# Fitting an antibody Fv to ribosomal protein bS18

The surface covered by this antibody was a stretch of helices and loops on small ribosomal subunit protein bS18 from Mesomycoplasma hyopneumoniae, where exposed hydrophobic side chains flanked a polar, charged centre. All structures and changes in binding described here were computed rather than measured.

Target: MNKKYAKKFKKKPCQFCEAKLFYIDYKDIEVLQRFINTFGKIQPSRITGNCAKHQRKLALAVKRARFVALLPFIGDRIRGNYDKTRV

Starting Fv: VH: EVQLVQSGAEVKKPGSSVKVSCKASGGTSSYYSVSWVRQAPGQGLEWMGVIYPVKGYTNYAQKFQGRVTITADESTSTAYMELSSLRSEDTAVYYCARRGIIPLGGSVEYWGQGTLVTVSS VL: NFMLTQPHSVSESPGKTVTISCTRSSGSVFLFFEQWYQQRPGSAPTTVIYEDTNRPSGVPDRFSGSIDSSSNSASLTISGLKTEDEADYYCQSSGSRGSYRVFGGGTKLTVL

This is the structural model for those sequences.
Amino acid sequence: MNKKYAKKFKKKPCQFCEAKLFYIDYKDIEVLQRFINTFGKIQPSRITGNCAKHQRKLALAVKRARFVALLPFIGDRIRGNYDKTRV
Amino acid sequence: EVQLVQSGAEVKKPGSSVKVSCKASGGTSSYYSVSWVRQAPGQGLEWMGVIYPVKGYTNYAQKFQGRVTITADESTSTAYMELSSLRSEDTAVYYCARRGIIPLGGSVEYWGQGTLVTVSS
Amino acid sequence: NFMLTQPHSVSESPGKTVTISCTRSSGSVFLFFEQWYQQRPGSAPTTVIYEDTNRPSGVPDRFSGSIDSSSNSASLTISGLKTEDEADYYCQSSGSRGSYRVFGGGTKLTVL
């Protein structure tokens, strides 16, 4: 995997808490993408470093983004072709 | 690997509108964004707005809110940017830039060749 | 809103290493991905780094990206400088309001 996952294992605190961001907007796709692996699955909190509250808010934002077709569902990513990327 | 081809240069009078197209080839996913970015002569890059074509979600820079409209036609793989109430300071090269959503081969942004829009009386 | 601040110009000799900084005024570089674009004179921009550290296919490995939380900045490092690297370089990042995007002011790299 890439170095940002290694940095999170090095005791990085919850980045949402550090930034004092108490709302995670489902339309902020580039923020959400940082916490989704290449299979489209939300990374667990031990990898993301998010506190429990922010991990739950992240999960909700990702669910909403998938529902409105801003992000693909997990199954769409695994096969990697156009027919497999719908909501 | 995505290639973006934009419509040709245009000369416009102040007060008119311009609509620039951006046709994509080579893309395999419906999960991507298209941004429009302009560059005035000798200046840096200026973001104008973005569209996520699947549901047509758009977001515009405050400077262009009310003057810019970004649309997409998925059946032709073409995005459009329309800028109204043109002024001489809108003279610039207009670029489209397409970025995929990360589960679909990374977020590499591909750029069109640019479209010069000249606004003169 | 936030700003991305880059040096106006940098210069260095062929074969040497240059680092171009991009300081983010608000929001964390760990929350918002940074991209780097190269623009040669008369040409459209091309991506040299995406998602902080990744190189697109065809970009030489002498181009590298990094982020630093203590300075809240991204950096583009080009080693083994070649005259073909002479170009303008822009950093780009997003904010928290619906994928709002901002470019840095650009850095002119001169290879002497």

Numbering is sequential along each chain. Antibody residues are marked VH or VL, and unmarked residues belong to the target. Each mutant was made from, and compared with, the baseline, meaning the best design up to then.

## 1. VL E51K + G98D

VL E51K + G98D left predicted binding about the same, and the baseline stood. In CDR-L2, VL Lys51 gave up marginal contacts with Lys4 and Gln33, while in CDR-L3, VL Asp98 lost the glycine's backbone hydrogen bond to Asp28. The pose shifted, and new contacts from VH Ser29 may have compensated.

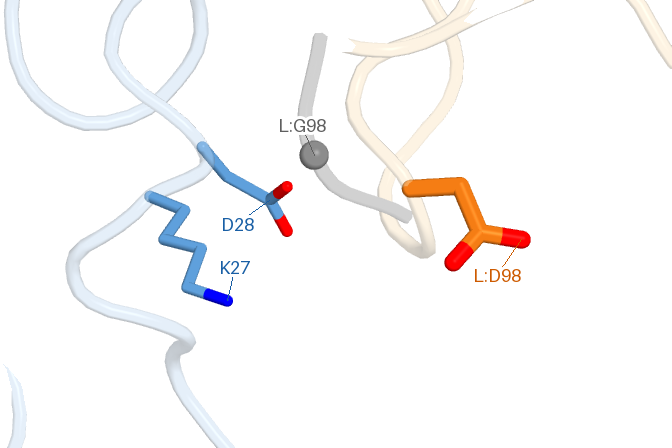
VL G98D is shown by Lys27 and Asp28, with the old residue gray, the new one orange and the target blue. Dashes in these pictures mark polar contacts in a single prediction; the text follows the consensus of the predictions, so the two can differ.

## 2. VH R99G + I101S

VH R99G + I101S was computed to be neutral and was not kept. These CDR-H3 substitutions removed a salt bridge to Glu30 and glancing contacts with Ile29, Gln33, Leu70 and Leu71. VH Pro103 settled against Ile36, Asn37 and Thr38 in a shifted pose, perhaps offsetting the loss.

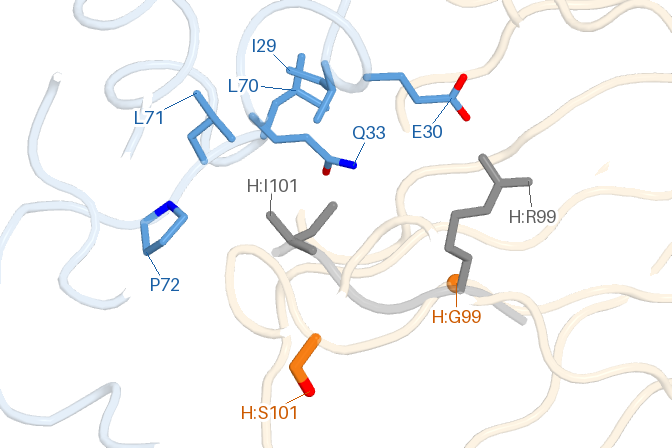
VH R99G + I101S is shown with Ile29, Glu30, Gln33, Leu70 and Leu71.

## 3. VH S29L + Y52I + I102V

With VH S29L + Y52I + I102V, predicted binding was weaker, so the baseline remained. VH Tyr52 in CDR-H2 had rested on Ile29 and Leu70, and VH Ile102 on Ile36, while VH Ser29 in CDR-H1 had only grazed Tyr82 and Thr85. The mutant could not be placed reliably, leaving the cause unresolved.

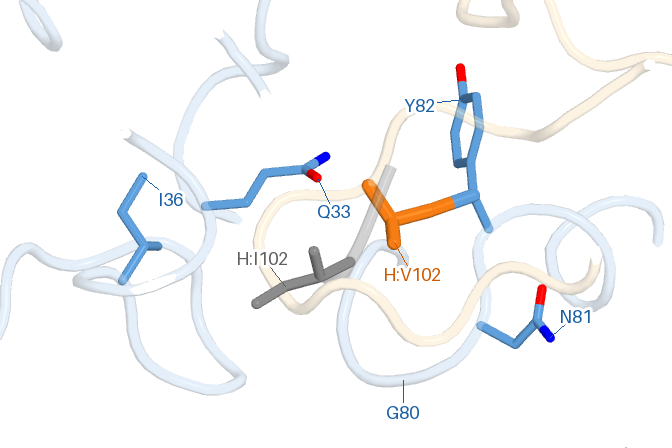
VH I102V appears with Gln33, Ile36 and Tyr82.

## 4. VH L104R + VL V29F

VH L104R + VL V29F was expected to enhance affinity slightly and became the baseline. In CDR-H3, VH Arg104 lay against Thr38, whereas the leucine had only brushed Arg77. In CDR-L1, VL Phe29 lost a backbone hydrogen bond to Arg34. The pose also moved, bringing VH Pro103 onto Ile36, and the small gain could not be assigned to either substitution.

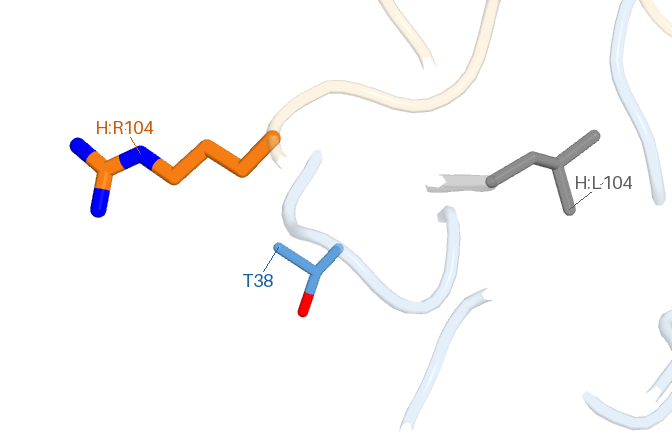
VH L104R is shown near Thr38, with the old binder superimposed on the new pose.

## 5. VH Y31V + VL L31D

By the model, VH Y31V + VL L31D was far less likely to bind, and it was dropped. VH Tyr31 in CDR-H1 had covered Ala69 through Pro72, and VL Leu31 in CDR-L1 had nestled against Gln15, Phe16 and Phe35. No dependable pose emerged, but shrinking one side chain and charging the other plausibly disrupted both hydrophobic patches.

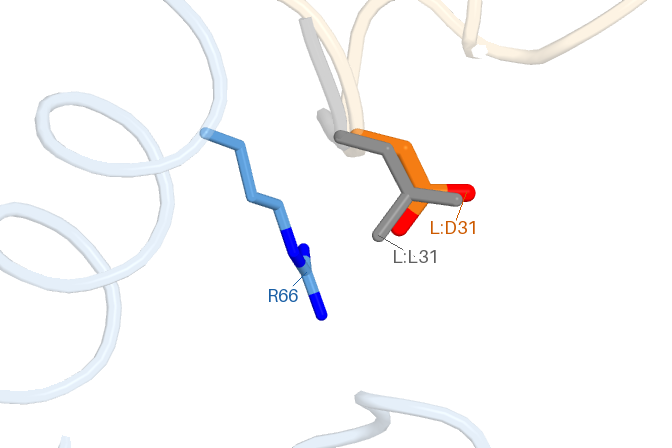
VL L31D is drawn with Arg66, with the old binder overlaid on the new pose.

## 6. VH Y52L + VL F30W + VL S96R

VH Y52L + VL F30W + VL S96R was computed to be unfavorable and was set aside. VH Leu52 held Leu70 but lost Ile29. VL Trp30 added contact with Lys12, and VL Arg96 reached Leu21. As the pose shifted, however, VL Arg97 and VL Gly98 lost their backbone hydrogen bonds to Asp28, which may have outweighed those additions.

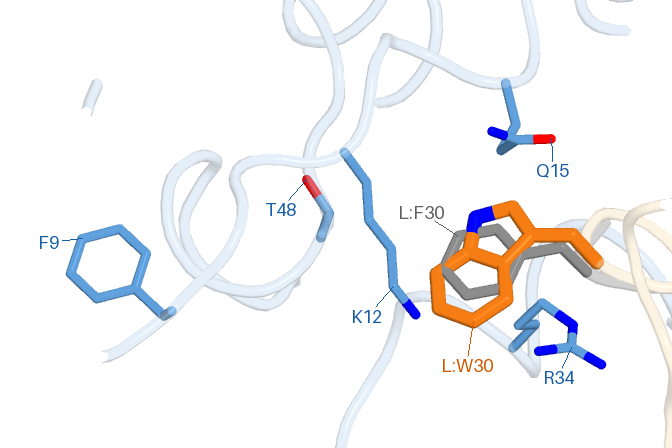
VL F30W is shown among Phe9, Lys12, Gln15 and Arg34.

## 7. VH G100S + VL G98Q

Predicted affinity hardly moved with VH G100S + VL G98Q, and neither was retained. In CDR-H3, VH Ser100 lost a backbone hydrogen bond to Gln33, while VH Thr28 gained contact with Tyr82. VL Gln98 preserved the bond to Asp28, as a main-chain interaction can despite a new side chain.

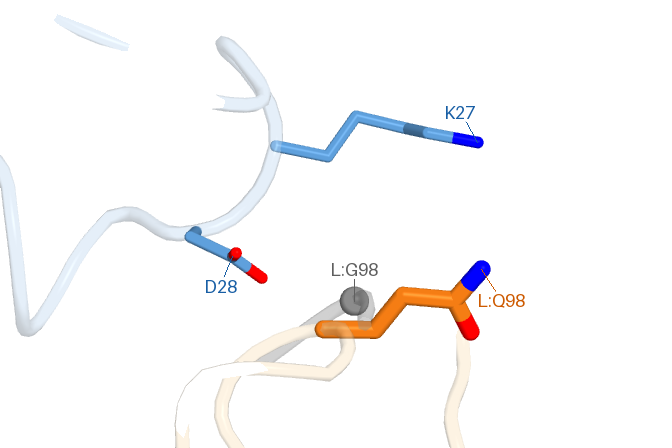
VL G98Q appears beside Lys27 and Asp28.

## 8. VH I101Y + VL F30R

Predicted binding was stronger with VH I101Y + VL F30R, which became the baseline. VH Tyr101 kept the isoleucine's contact with Ile29, spread across Gln33, Leu70 and Leu71, and hydrogen-bonded to the Leu70 backbone. VL Arg30 preserved the contacts with Gln15 and Arg34 and added a salt bridge to Glu18.

Both made chemical sense: tyrosine can cover aliphatic surface while satisfying a polar group, and arginine combines a long packing stem with a charged tip. Because they arrived together and the pose shifted, their contributions could not be separated.

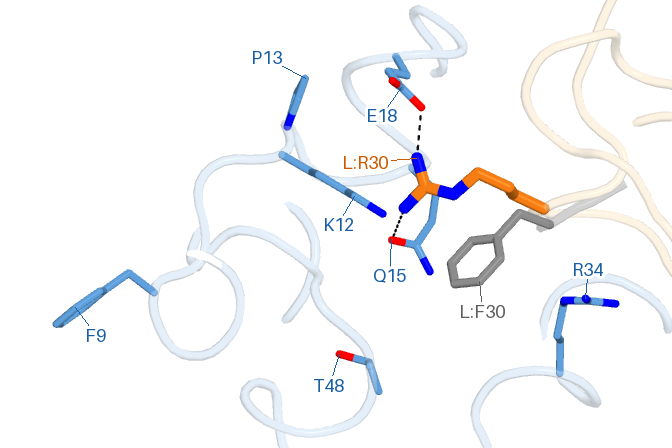
VL F30R is shown with Lys12, Pro13, Gln15, Glu18 and Arg34.

## 9. VL S96R + R101H

VL S96R + R101H made little difference to computed binding, so the baseline held. Within CDR-L3, VL Arg96 stayed on Leu21 and added a hydrogen bond to the Lys20 backbone, while VL His101 gave up the salt bridge to Glu30. A new hydrogen bond from VH Tyr52 to Glu30 may have softened that loss.

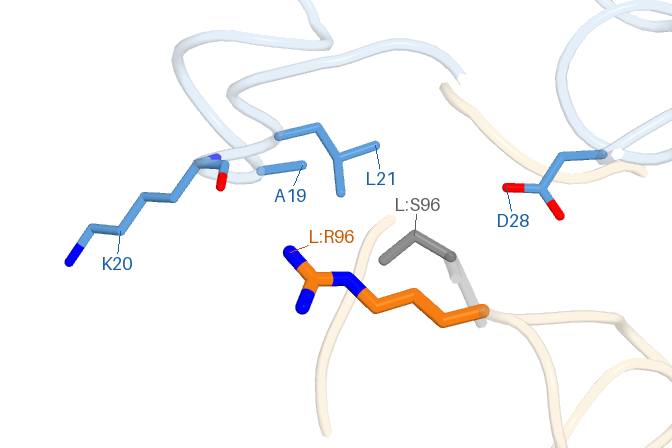
VL S96R is drawn with Ala19, Lys20, Leu21 and Asp28.

## 10. VH R104Y + VL E51W + VL S99Y

VH R104Y + VL E51W + VL S99Y was expected to leave affinity much as it was and went no further. VH Tyr104 extended beyond Gln33 to Ile36, Gly40, Leu71 and Arg77. Meanwhile, VL Trp51 traded a hydrogen bond to Gln33 for packing, and VL Tyr99 lost the serine's bonds to the Lys27 and Ile29 backbone. In the shifted pose, broader coverage apparently only balanced the losses.

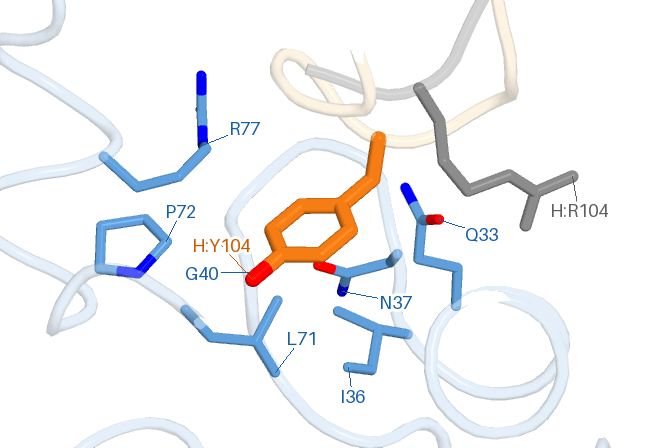
VH R104Y appears among Gln33, Ile36, Gly40, Leu71 and Arg77.

## 11. VH Y31F + R104N

VH Y31F + R104N was expected to reduce affinity and was discarded. VH Phe31 still covered Leu70 through Pro72 and added Ala69 and Tyr82, while VH Asn104 left Gln33 for Gly80. These local contacts did not explain the decline. The accompanying shift pulled VH Tyr52 and VH Val54 off Leu70, which may have contributed.

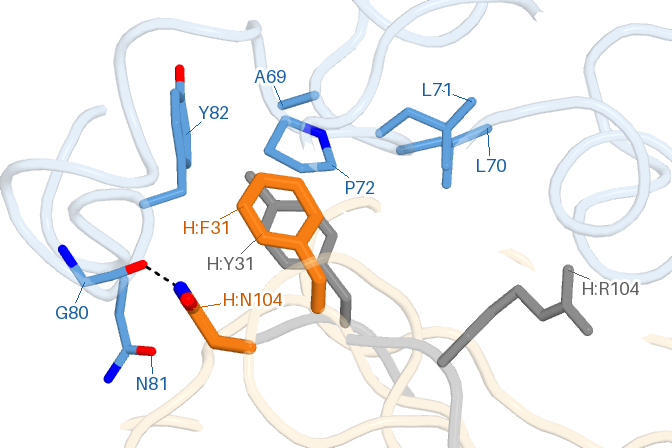
VH Y31F + R104N is shown with Ala69 through Pro72 and Gly80 through Tyr82.

## 12. VH Y101P + VL G98R + VL S99H

The model found VH Y101P + VL G98R + VL S99H about as likely to bind as the baseline, which stayed. In a shifted pose, VH Pro101 lost the tyrosine's whole network and met Val87 instead, and VL Arg98 lost its bond to Asp28. VL His99 lay along Lys27 through Ile29 and hydrogen-bonded to their backbone, possibly compensating. VH Tyr101 thus appeared replaceable in this combination.

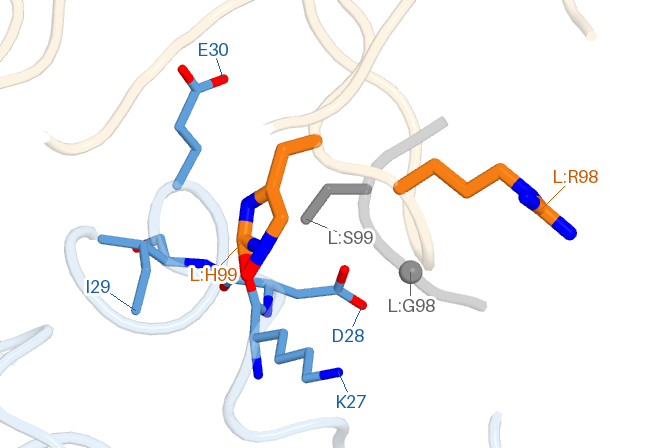
VL G98R + S99H is drawn alongside Lys27 through Glu30.

## 13. VH Y52D + VL L31Q + VL S99N

For VH Y52D + VL L31Q + VL S99N, predicted binding was much weaker, and the mutant was rejected. Polar side chains replaced those covering Ile29 and Leu70 on one side and Phe16 and Phe35 on the other. The backbone-binding hydroxyl of VL Ser99 also disappeared. Lost hydrophobic contact was a reasonable explanation, though there was no trustworthy pose to check it against.

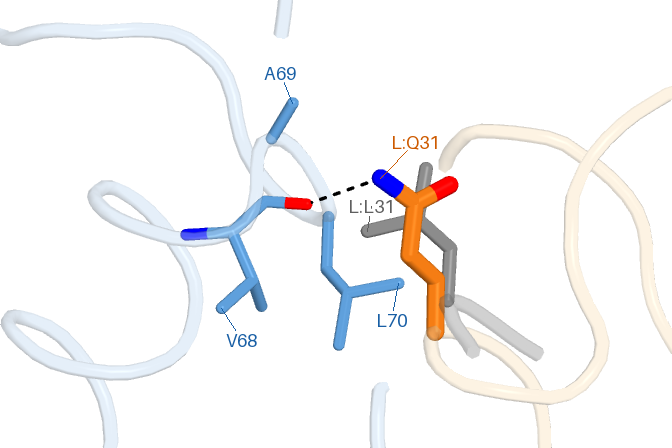
VL L31Q is shown with Val68, Ala69 and Leu70, with the old binder superimposed on the new pose.

## 14. VH G100Y + VH P103T + VL G98F

VH G100Y + VH P103T + VL G98F was computed to be favorable and became the baseline. VL Phe98 kept the backbone bond to Asp28 and added contact with Lys27, whose aliphatic stem can support a ring. VH Tyr100 made no persistent target contact, and VH Thr103, like the proline, only skimmed Thr38. The phenylalanine offered the most visible explanation, but an effect on CDR-H3 shape was also possible.

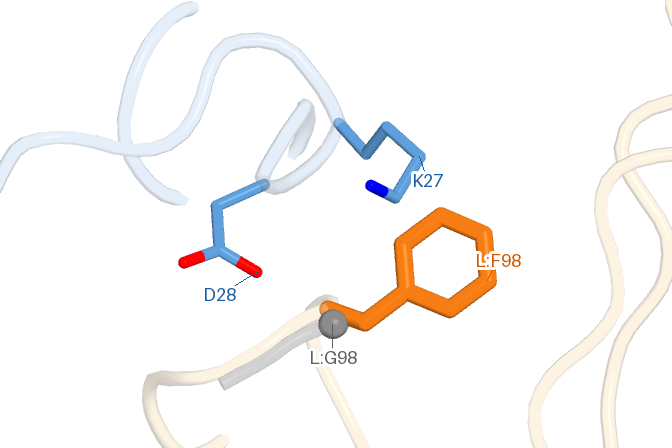
VL G98F appears next to Lys27 and Asp28.

## 15. VH Y52I + I102V

VH Y52I + I102V brought no clear change in predicted affinity and was not adopted. VH Ile52 retained both Ile29 and Leu70, while VH Val102 kept Pro72 but lost Leu71. This cast suspicion on VH S29L in mutant 3, although the baseline had changed in between.

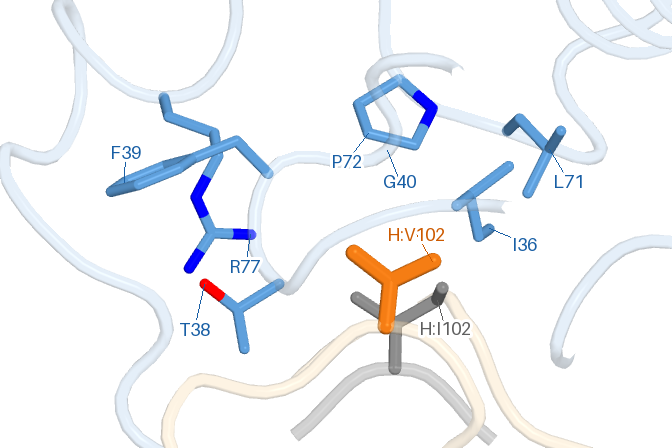
VH I102V is shown with Ile36, Thr38, Leu71 and Pro72.

## The resulting design and what the surface favored

The best design was mutant 14, carrying VH G100Y + I101Y + P103T + L104R and VL V29F + F30R + G98F. Its predicted binding was far stronger than that of the starting Fv, with moderate confidence in the modelled interface.

Final Fv: VH: EVQLVQSGAEVKKPGSSVKVSCKASGGTSSYYSVSWVRQAPGQGLEWMGVIYPVKGYTNYAQKFQGRVTITADESTSTAYMELSSLRSEDTAVYYCARRYYITRGGSVEYWGQGTLVTVSS VL: NFMLTQPHSVSESPGKTVTISCTRSSGSFRLFFEQWYQQRPGSAPTTVIYEDTNRPSGVPDRFSGSIDSSSNSASLTISGLKTEDEADYYCQSSGSRFSYRVFGGGTKLTVL

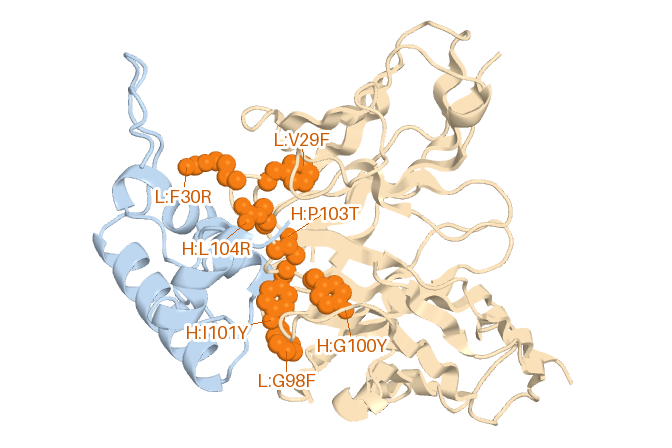
The final complex is shown with the target pale blue, the binder pale orange and the substituted side chains as orange spheres.

The predictions favored hydrophobic cover on both flanks of the site. VL Leu31 sat on Phe16 and Phe35, while VH Tyr31, VH Tyr52, VH Val54, VH Tyr101 and VH Ile102 shared the patch formed by Ile29 and Ala69 through Pro72. Isoleucine could also serve at VH 52 in the final background.

The polar surface was met by complementary charges: VL Arg30 at Glu18, VL Asp52 at Arg34 and VH Arg99 at Glu30, although individual salt bridges to Glu30 appeared dispensable. Backbone hydrogen bonds tied CDR-L1 to Arg34 and CDR-L3 to Asp28. The clearest predicted gains came from combinations in which a side chain added contacts to those already made at its position, as with VH Tyr101, VL Arg30 and VL Phe98.

The predictions most disfavored a polar or acidic residue at VL 31 combined with a small residue at VH 31 or an acidic one at VH 52. Extra contacts toward the target's C-terminal tail brought no consistent benefit, so the predictions favored keeping both hydrophobic patches covered and building out from them.